The target is a bacterial purine nucleoside phosphorylase.

Target sequence: MTSLIFPNWPQPTTVKTCSSTRLGGISLPPYDSLNLGKHVGDNPDVVDQNRQILAEVAELPQQPVWLEQVHGTRVVRLNGQPVENNKADAVYTNIPGQVCAVMTADCLPVLFCSSDGDEIAAAHAGWRGLCAGVLENTIRQFKAKPDQIQAWLGPAISAKEFEVGSEVMDAFVAQNSDLSKAFVHFGEKYLADIYLLAKLKLQSIGVKAIFGGTECTVNNKEKFFSYRRDGITGRMATLIWLI

Starting nanobody binder, numbered sequentially along the chain: QVQLVESGGGLVQAGDSLRLSCAASGRTYSIYTTAWFRQAPGKEREFVAAINRRGDITYYADSVRGRFTISKDNAKNTVNLRMNSLKSEDTAIYYCAANGKDSEDGGLEAEYFDYWGQGTQVTVSS

Predicted structure:
């Protein structure tokens, strides 16, 4: 039984969104059942069928251009033409029918839309890409100004589970010492709040309308794939498109 | 900061069994996925089997499913590959590989593994 998450944010009527869960596909363990990633060891024909199931249940106008995510900051712009290079961690469009999607299993997916409902994006923010500026680069693609863009923070690893070494905290604090707020000592390591890190970085560039950030992929095994929990697992997707 | 050392390779006859071991040292608490790969002469390196940190999730390439068993001994920090019903096609250098907590992609293709052993030769004569 396929289960989708719908963002609770002030969504323009021209914008459609969803985030997938692990439920309602045909993959076998350890990818049971709605695995959308082809790089994780699952049968690629089964992944294609799962991608079709997603498209039917979510009523996608077409398959997204699935990215080869590399924890960088590159943003693909969709213009209706074939994409030559899908190695990127974010995707933007202002064209109806083009589906923006990112895949995760603990990393932070972020959806963006303009308040006029004519520009959209999705970004994959692991801690490396978040630190390096993937959200800022995504916002730069918009014609709308940051105070006219809203963000939804999709299902990711929560601060209760996101154990990191001091090198992660040091990288963020070197940019802005105020980002230390998102880290709590945990023995000789830290617990990082990737939702708060994303909020602080978006606020610093003028994005004020920020929503979501309430799930934990690690803590809800029945609903989410999680790399930190399972090590060999599938991927969920978070999607946005214009109608 | 993780070092992997394979052992147990050798020359065996078709139909025989062999057990490979991968000993991990260093920052082993950061390892989340351990895998075996193999590379035959003139061929690309290929995935064989993987096991997660707890030892409760495993995955196998189709060519070895049912013949090979991956297992983990957390007390000894070792991952083992028991290879039964060996065929000449199993002749290869076998590599142990691992990825850590920060390996957010977590894929099973070789590019996604941070740490590699030097390999151990397995030769299956007909």

All structures here are computer models, and every effect on binding is predicted from them rather than measured.

Round 1 tests Ile51→Lys in the binder's CDR2, where isoleucine only grazes target Ile232. Does this mutation compromise recognition of the target?

Result: Yes, recognition is predicted to suffer, and the starting design remains the current lead. Lysine also only grazes Ile232, so the contacts do not explain the loss.

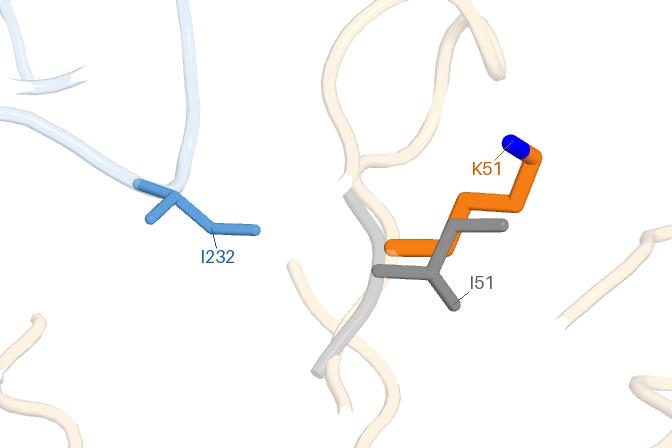
Ile51→Lys beside target Ile232, with the old side chain in gray, the new one in orange and the target in blue. The close-ups each come from a single predicted structure, whose polar contacts are dashed; the text goes by what most predictions agree on, which may be fewer bonds.

In round 2, is binding worse or better with Thr33→Asn + Ile57→Val? Binder Thr33, in CDR1, hydrogen-bonds to the backbone of target Gly231 and rests against Ile232. Binder Ile57, in CDR2, touches target Pro30, Asp230 and Ile232.

Result: Worse, by prediction, so neither mutation is kept. Asn33 retains the Gly231 bond, but both positions lose Ile232 and Val57 also loses Asp230. Looser packing is a likely cause, though the two effects cannot be separated.

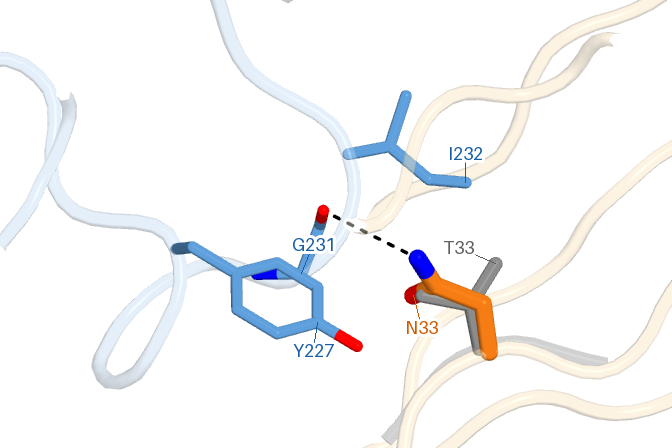
Thr33→Asn with target Tyr227, Gly231 and Ile232.

Round 3 tests Leu108→Phe in CDR3. The leucine lies against target Val40 and Gly41 and shares a backbone-to-backbone hydrogen bond with His39. How does the mutation change affinity?

Result: It probably lowers it, according to the model, and the current lead stands. Phenylalanine reaches target Ile232, but the His39 bond disappears, as do backbone bonds from binder Gly100 and Asp102. The larger ring may shift the loop.

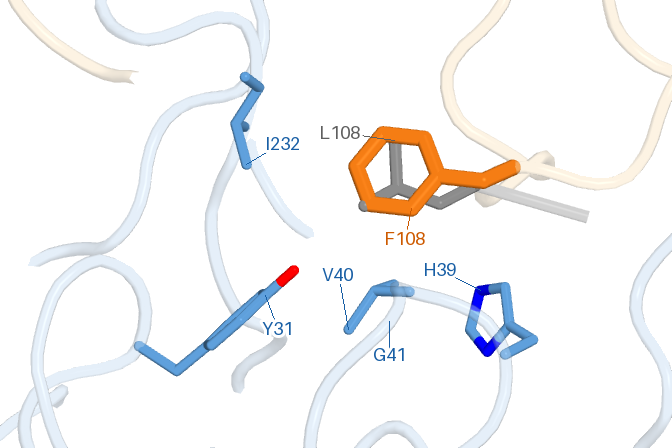
Leu108→Phe with target His39, Val40, Gly41 and Ile232.

For round 4, consider Ile57→Thr, at the binder position touching target Pro30, Asp230 and Ile232. Does it raise, lower or preserve binding?

Result: It lowers predicted binding and is dropped. Threonine keeps Pro30 and Ile232 but, like valine, loses Asp230, and several CDR3 contacts also go. Isoleucine's extra length seems to fill this spot better.

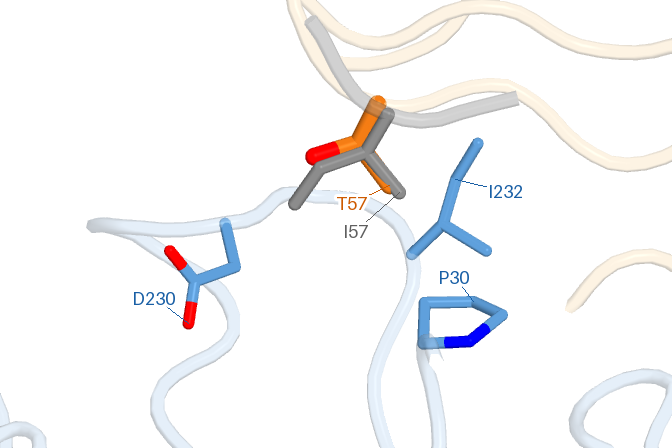
Ile57→Thr with target Pro30, Asp230 and Ile232.

Round 5 tests Asp105→Glu in CDR3. The aspartate sits against target His71, and its backbone bonds to Arg235. Does the mutation compromise recognition?

Result: No, predicted recognition improves, and this design becomes the current lead. Glu105 nestles against target Thr104, Ala105 and Cys107, hydrogen-bonding to His124 and to the backbones of Ala105, Asp106 and Cys107. One extra methylene probably lets the carboxylate reach this cluster of hydrogen-bond donors.

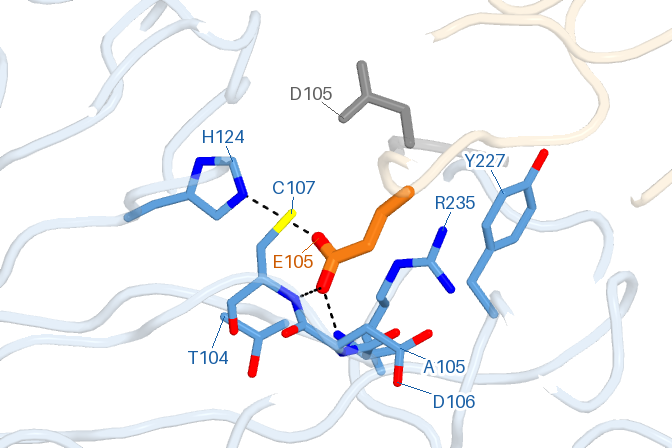
Binder Asp105→Glu with target Thr104, Ala105, Asp106, Cys107 and His124.

In round 6, is binding worse or better with Thr33→Phe? The binder's threonine bonds to the backbone of target Gly231 and touches Ile232.

Result: Far worse in the prediction, so Thr33 stays. The ring contacts target Tyr227, Gly231 and Ile232 but cannot supply the hydrogen bond. This site probably needs a small polar side chain more than added bulk.

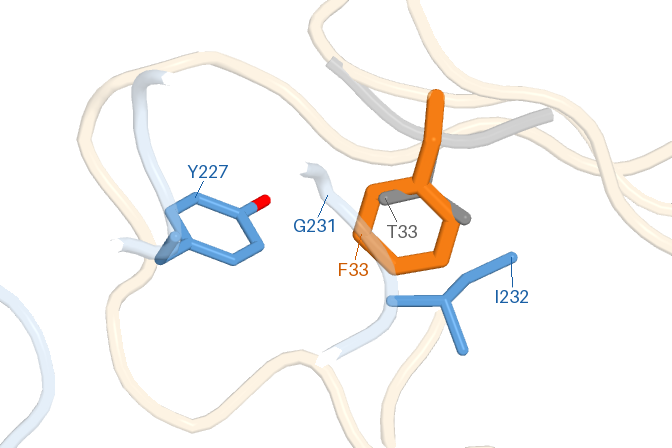
Thr33→Phe with target Tyr227, Gly231 and Ile232.

Round 7 tests Ile51→Asp, at a binder position that scarcely meets target Ile232. How does it change affinity?

Result: It probably lowers it, as modelled, and the current lead is unchanged. Contact with Ile232 remains marginal and offers no explanation. Since both charges fare worse here, isoleucine may support the nanobody's own fold.

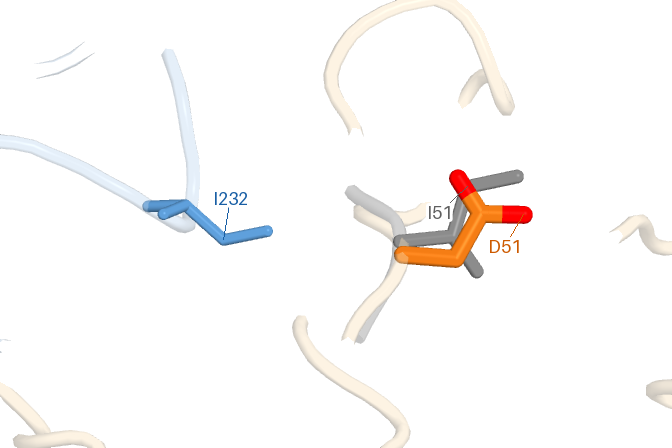
Ile51→Asp beside target Ile232.

For round 8, consider Tyr32→Ile + Asp102→Asn. Binder Tyr32, in CDR1, leans on target Tyr227 and Arg228 and hydrogen-bonds to the latter. Binder Asp102, in CDR3, bonds through its backbone to target Trp127, forms a salt bridge with Arg128 and lies near Glu167. Does the pair raise, lower or preserve binding?

Result: It raises predicted binding, and both mutations join the current lead. Ile32 keeps the packing without the hydrogen bond. Asn102 gives up the salt bridge but bonds to Glu167, and its backbone now bonds to Arg128. Relief of repulsion between two acids is a plausible reason, although neither mutation is tested alone.

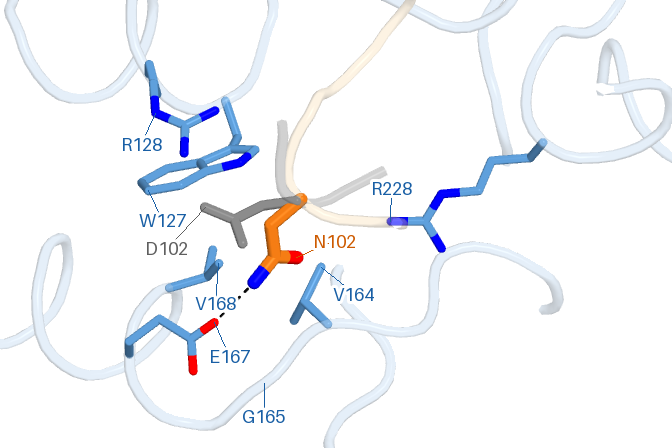
Asp102→Asn with target Trp127, Arg128, Glu167 and Val168.

Round 9 tests Asn99→Ile in CDR3. In the current lead, the asparagine just brushes target Tyr227. Does the mutation compromise recognition?

Result: Yes, modelled recognition is compromised, so Asn99 stays. Isoleucine packs against Tyr227, but binder Thr33 loses its bond to target Gly231, and binder Leu108 loses its hold on target His39 and Val40. The branched side chain may displace its neighbours.

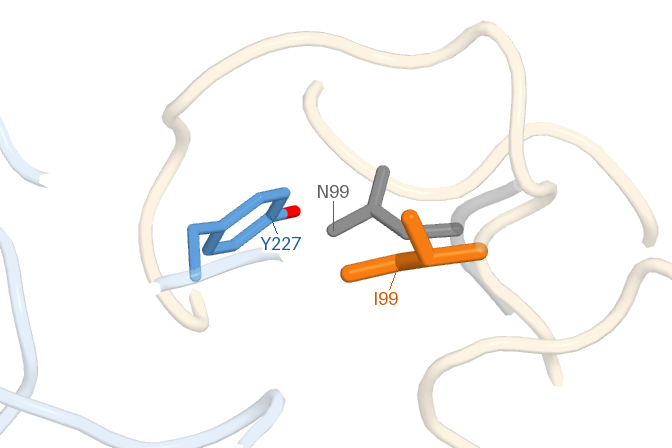
Asn99→Ile beside target Tyr227.

In round 10, is binding worse or better with Tyr59→Pro? This CDR2 tyrosine covers target Pro30, Tyr31 and Gly41 and bonds to the Gly41 backbone.

Result: Neither; predicted binding is about the same, and the current lead keeps tyrosine. Proline trades those contacts for one with target Ile232. Either the tyrosine contributes little or new contacts elsewhere compensate.

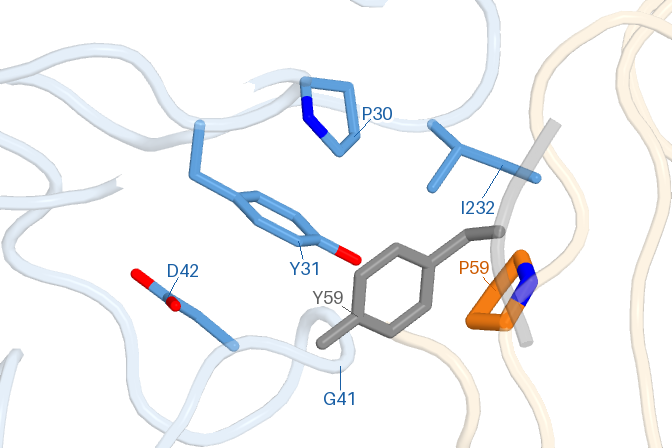
Tyr59→Pro with target Pro30, Tyr31, Gly41 and Ile232.

Round 11 tests Glu104→Ile in CDR3. The glutamate fits against target His71, Gly126, Trp127 and Arg128, bonds to the backbones of the last two and forms a salt bridge with Arg128. How does the mutation change affinity?

Result: It is expected to lower it and is set aside. Isoleucine touches only target Cys107 and Phe162. This nonpolar packing apparently cannot replace the carboxylate's bonds.

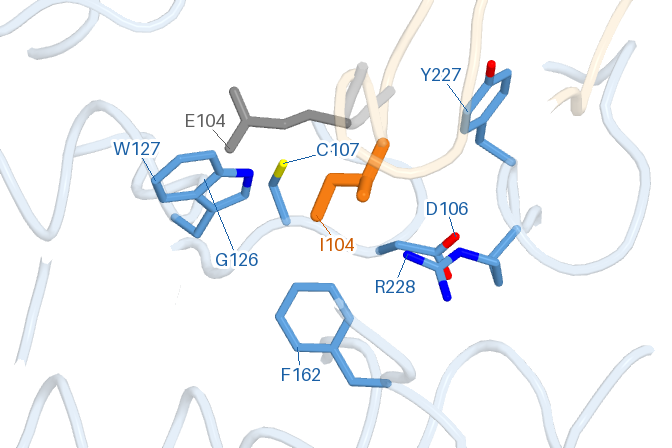
Glu104→Ile with target Cys107, Gly126, Trp127 and Phe162.

For round 12, consider Lys101→Glu + Leu108→Phe, both in CDR3. Lys101 pairs with target Glu163, sits near the like-charged Lys189 and meets Arg228 through packing and a backbone bond. Binder Leu108 bonds to target His39 and touches Val40 and Gly41. Do these mutations raise, lower or preserve binding?

Result: They roughly preserve predicted binding, and neither is adopted. Glu101 switches its salt bridge to Lys189 and touches target Val164, while Phe108 gains target Ile232 but again loses the His39 bond. Since Leu108→Phe alone is unfavorable in round 3, a gain at 101 may be offsetting a loss at 108.

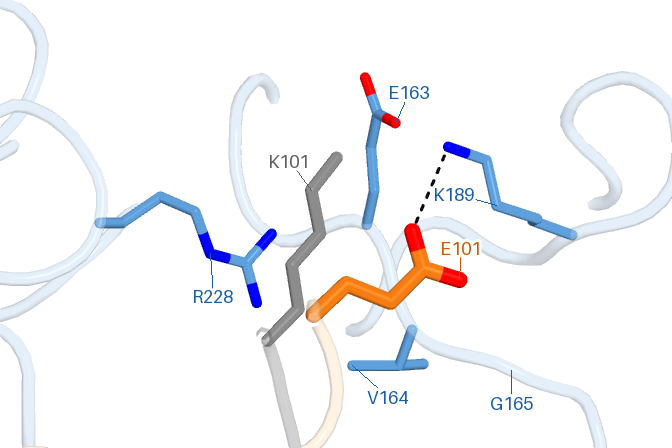
Lys101→Glu with target Glu163, Val164, Lys189 and Arg228.

Round 13 tests Glu105→Trp + Gly106→Leu. Binder Glu105 bonds to target His124 and the backbone from Ala105 to Cys107, and both binder residues bond through their backbones to target Arg235. Does the pair compromise recognition?

Result: Yes, computed recognition worsens, and the current lead stands. Trp105 lies instead against target Val40, Tyr227, Ile232 and Thr233, bonding to the Thr233 backbone. Leu106 keeps its Arg235 bond and touches target Gln69, Val70 and His71. Losing the glutamate's network probably matters, but the leucine may share the blame.

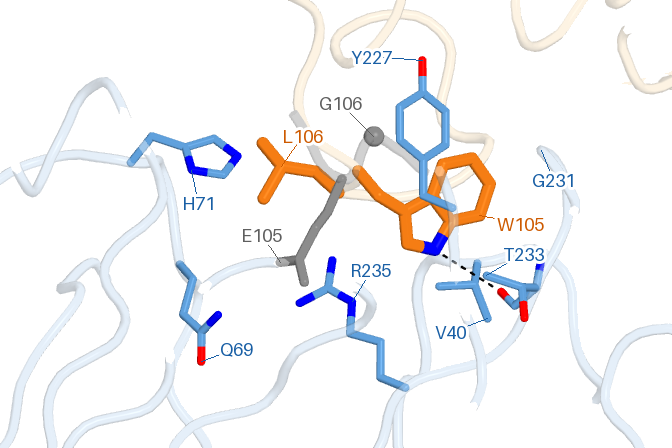
Glu105→Trp + Gly106→Leu with target Val40, Gln69, His71, Tyr227, Thr233 and Arg235.

In round 14, is binding worse or better with Lys101→Asp? The binder's lysine forms a salt bridge with target Glu163 but also lies beside the positive Lys189 and Arg228.

Result: Better, by prediction, and Asp101 enters the current lead. It forms salt bridges with both Lys189 and Arg228 and keeps the backbone bond to Arg228. Two positive partners probably outweigh the new repulsion from Glu163.

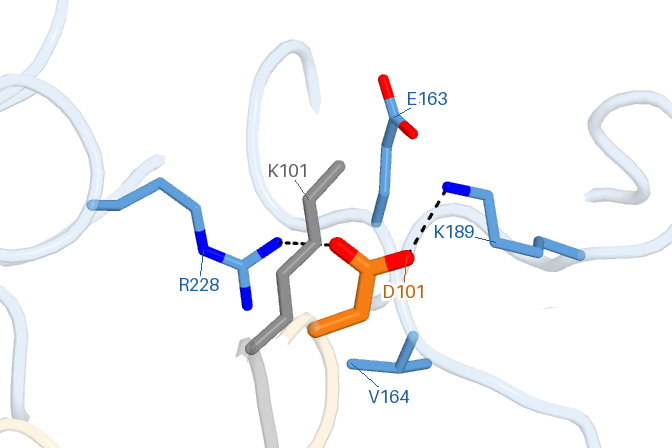
Lys101→Asp with target Glu163, Val164, Lys189 and Arg228.

Round 15 tests Glu104→Met. The binder's glutamate touches target His71 and Gly126 and bonds to the backbones of Trp127 and Arg128. How does the mutation change affinity?

Result: It probably lowers it, by the model's estimate, so Glu104 stays. Methionine contacts target Cys107, Gly126, Trp127, Phe162 and Ile194 but makes neither hydrogen bond. As with isoleucine, hydrophobic contact seems a poor substitute for polar anchoring.

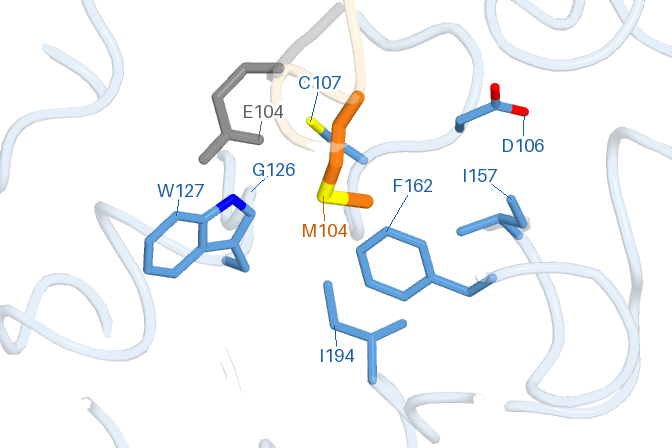
Glu104→Met with target Cys107, Gly126, Trp127, Phe162 and Ile194.

The best design overall carries Tyr32→Ile + Lys101→Asp + Asp102→Asn + Asp105→Glu. It is predicted to bind far better than the start, and its interface is modelled with confidence.

Final sequence: QVQLVESGGGLVQAGDSLRLSCAASGRTYSIITTAWFRQAPGKEREFVAAINRRGDITYYADSVRGRFTISKDNAKNTVNLRMNSLKSEDTAIYYCAANGDNSEEGGLEAEYFDYWGQGTQVTVSS

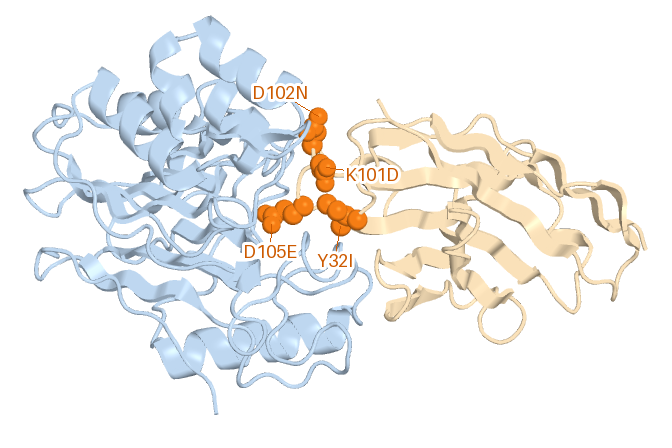
The final complex, with the target in pale blue, the binder in pale orange and the side chains that differ from the start as orange spheres.

For this target, the predictions favor a binder whose CDR3 places polar groups precisely. Glutamate at 104 bonds to the backbone of target Trp127 and Arg128, and glutamate at 105 has the reach for target His124 and the backbone from Ala105 to Cys107. Aspartate at 101 complements target Lys189 and Arg228. Neutral asparagine at 102 appears to suit target Glu167, though its benefit is seen only together with binder Ile32.

Around that core, the models favor a small polar threonine at 33, isoleucine at 57 against target Pro30, Asp230 and Ile232, and leucine at 108 with its backbone bond to target His39. Binder position 59 is more forgiving, tolerating proline. The predictions argue against charge at 51, aromatic rings at 33 or 108, isoleucine at 99, hydrophobic replacements at 104 and paired bulky residues at 105 and 106. Added packing tends not to pay here when it costs hydrogen bonds.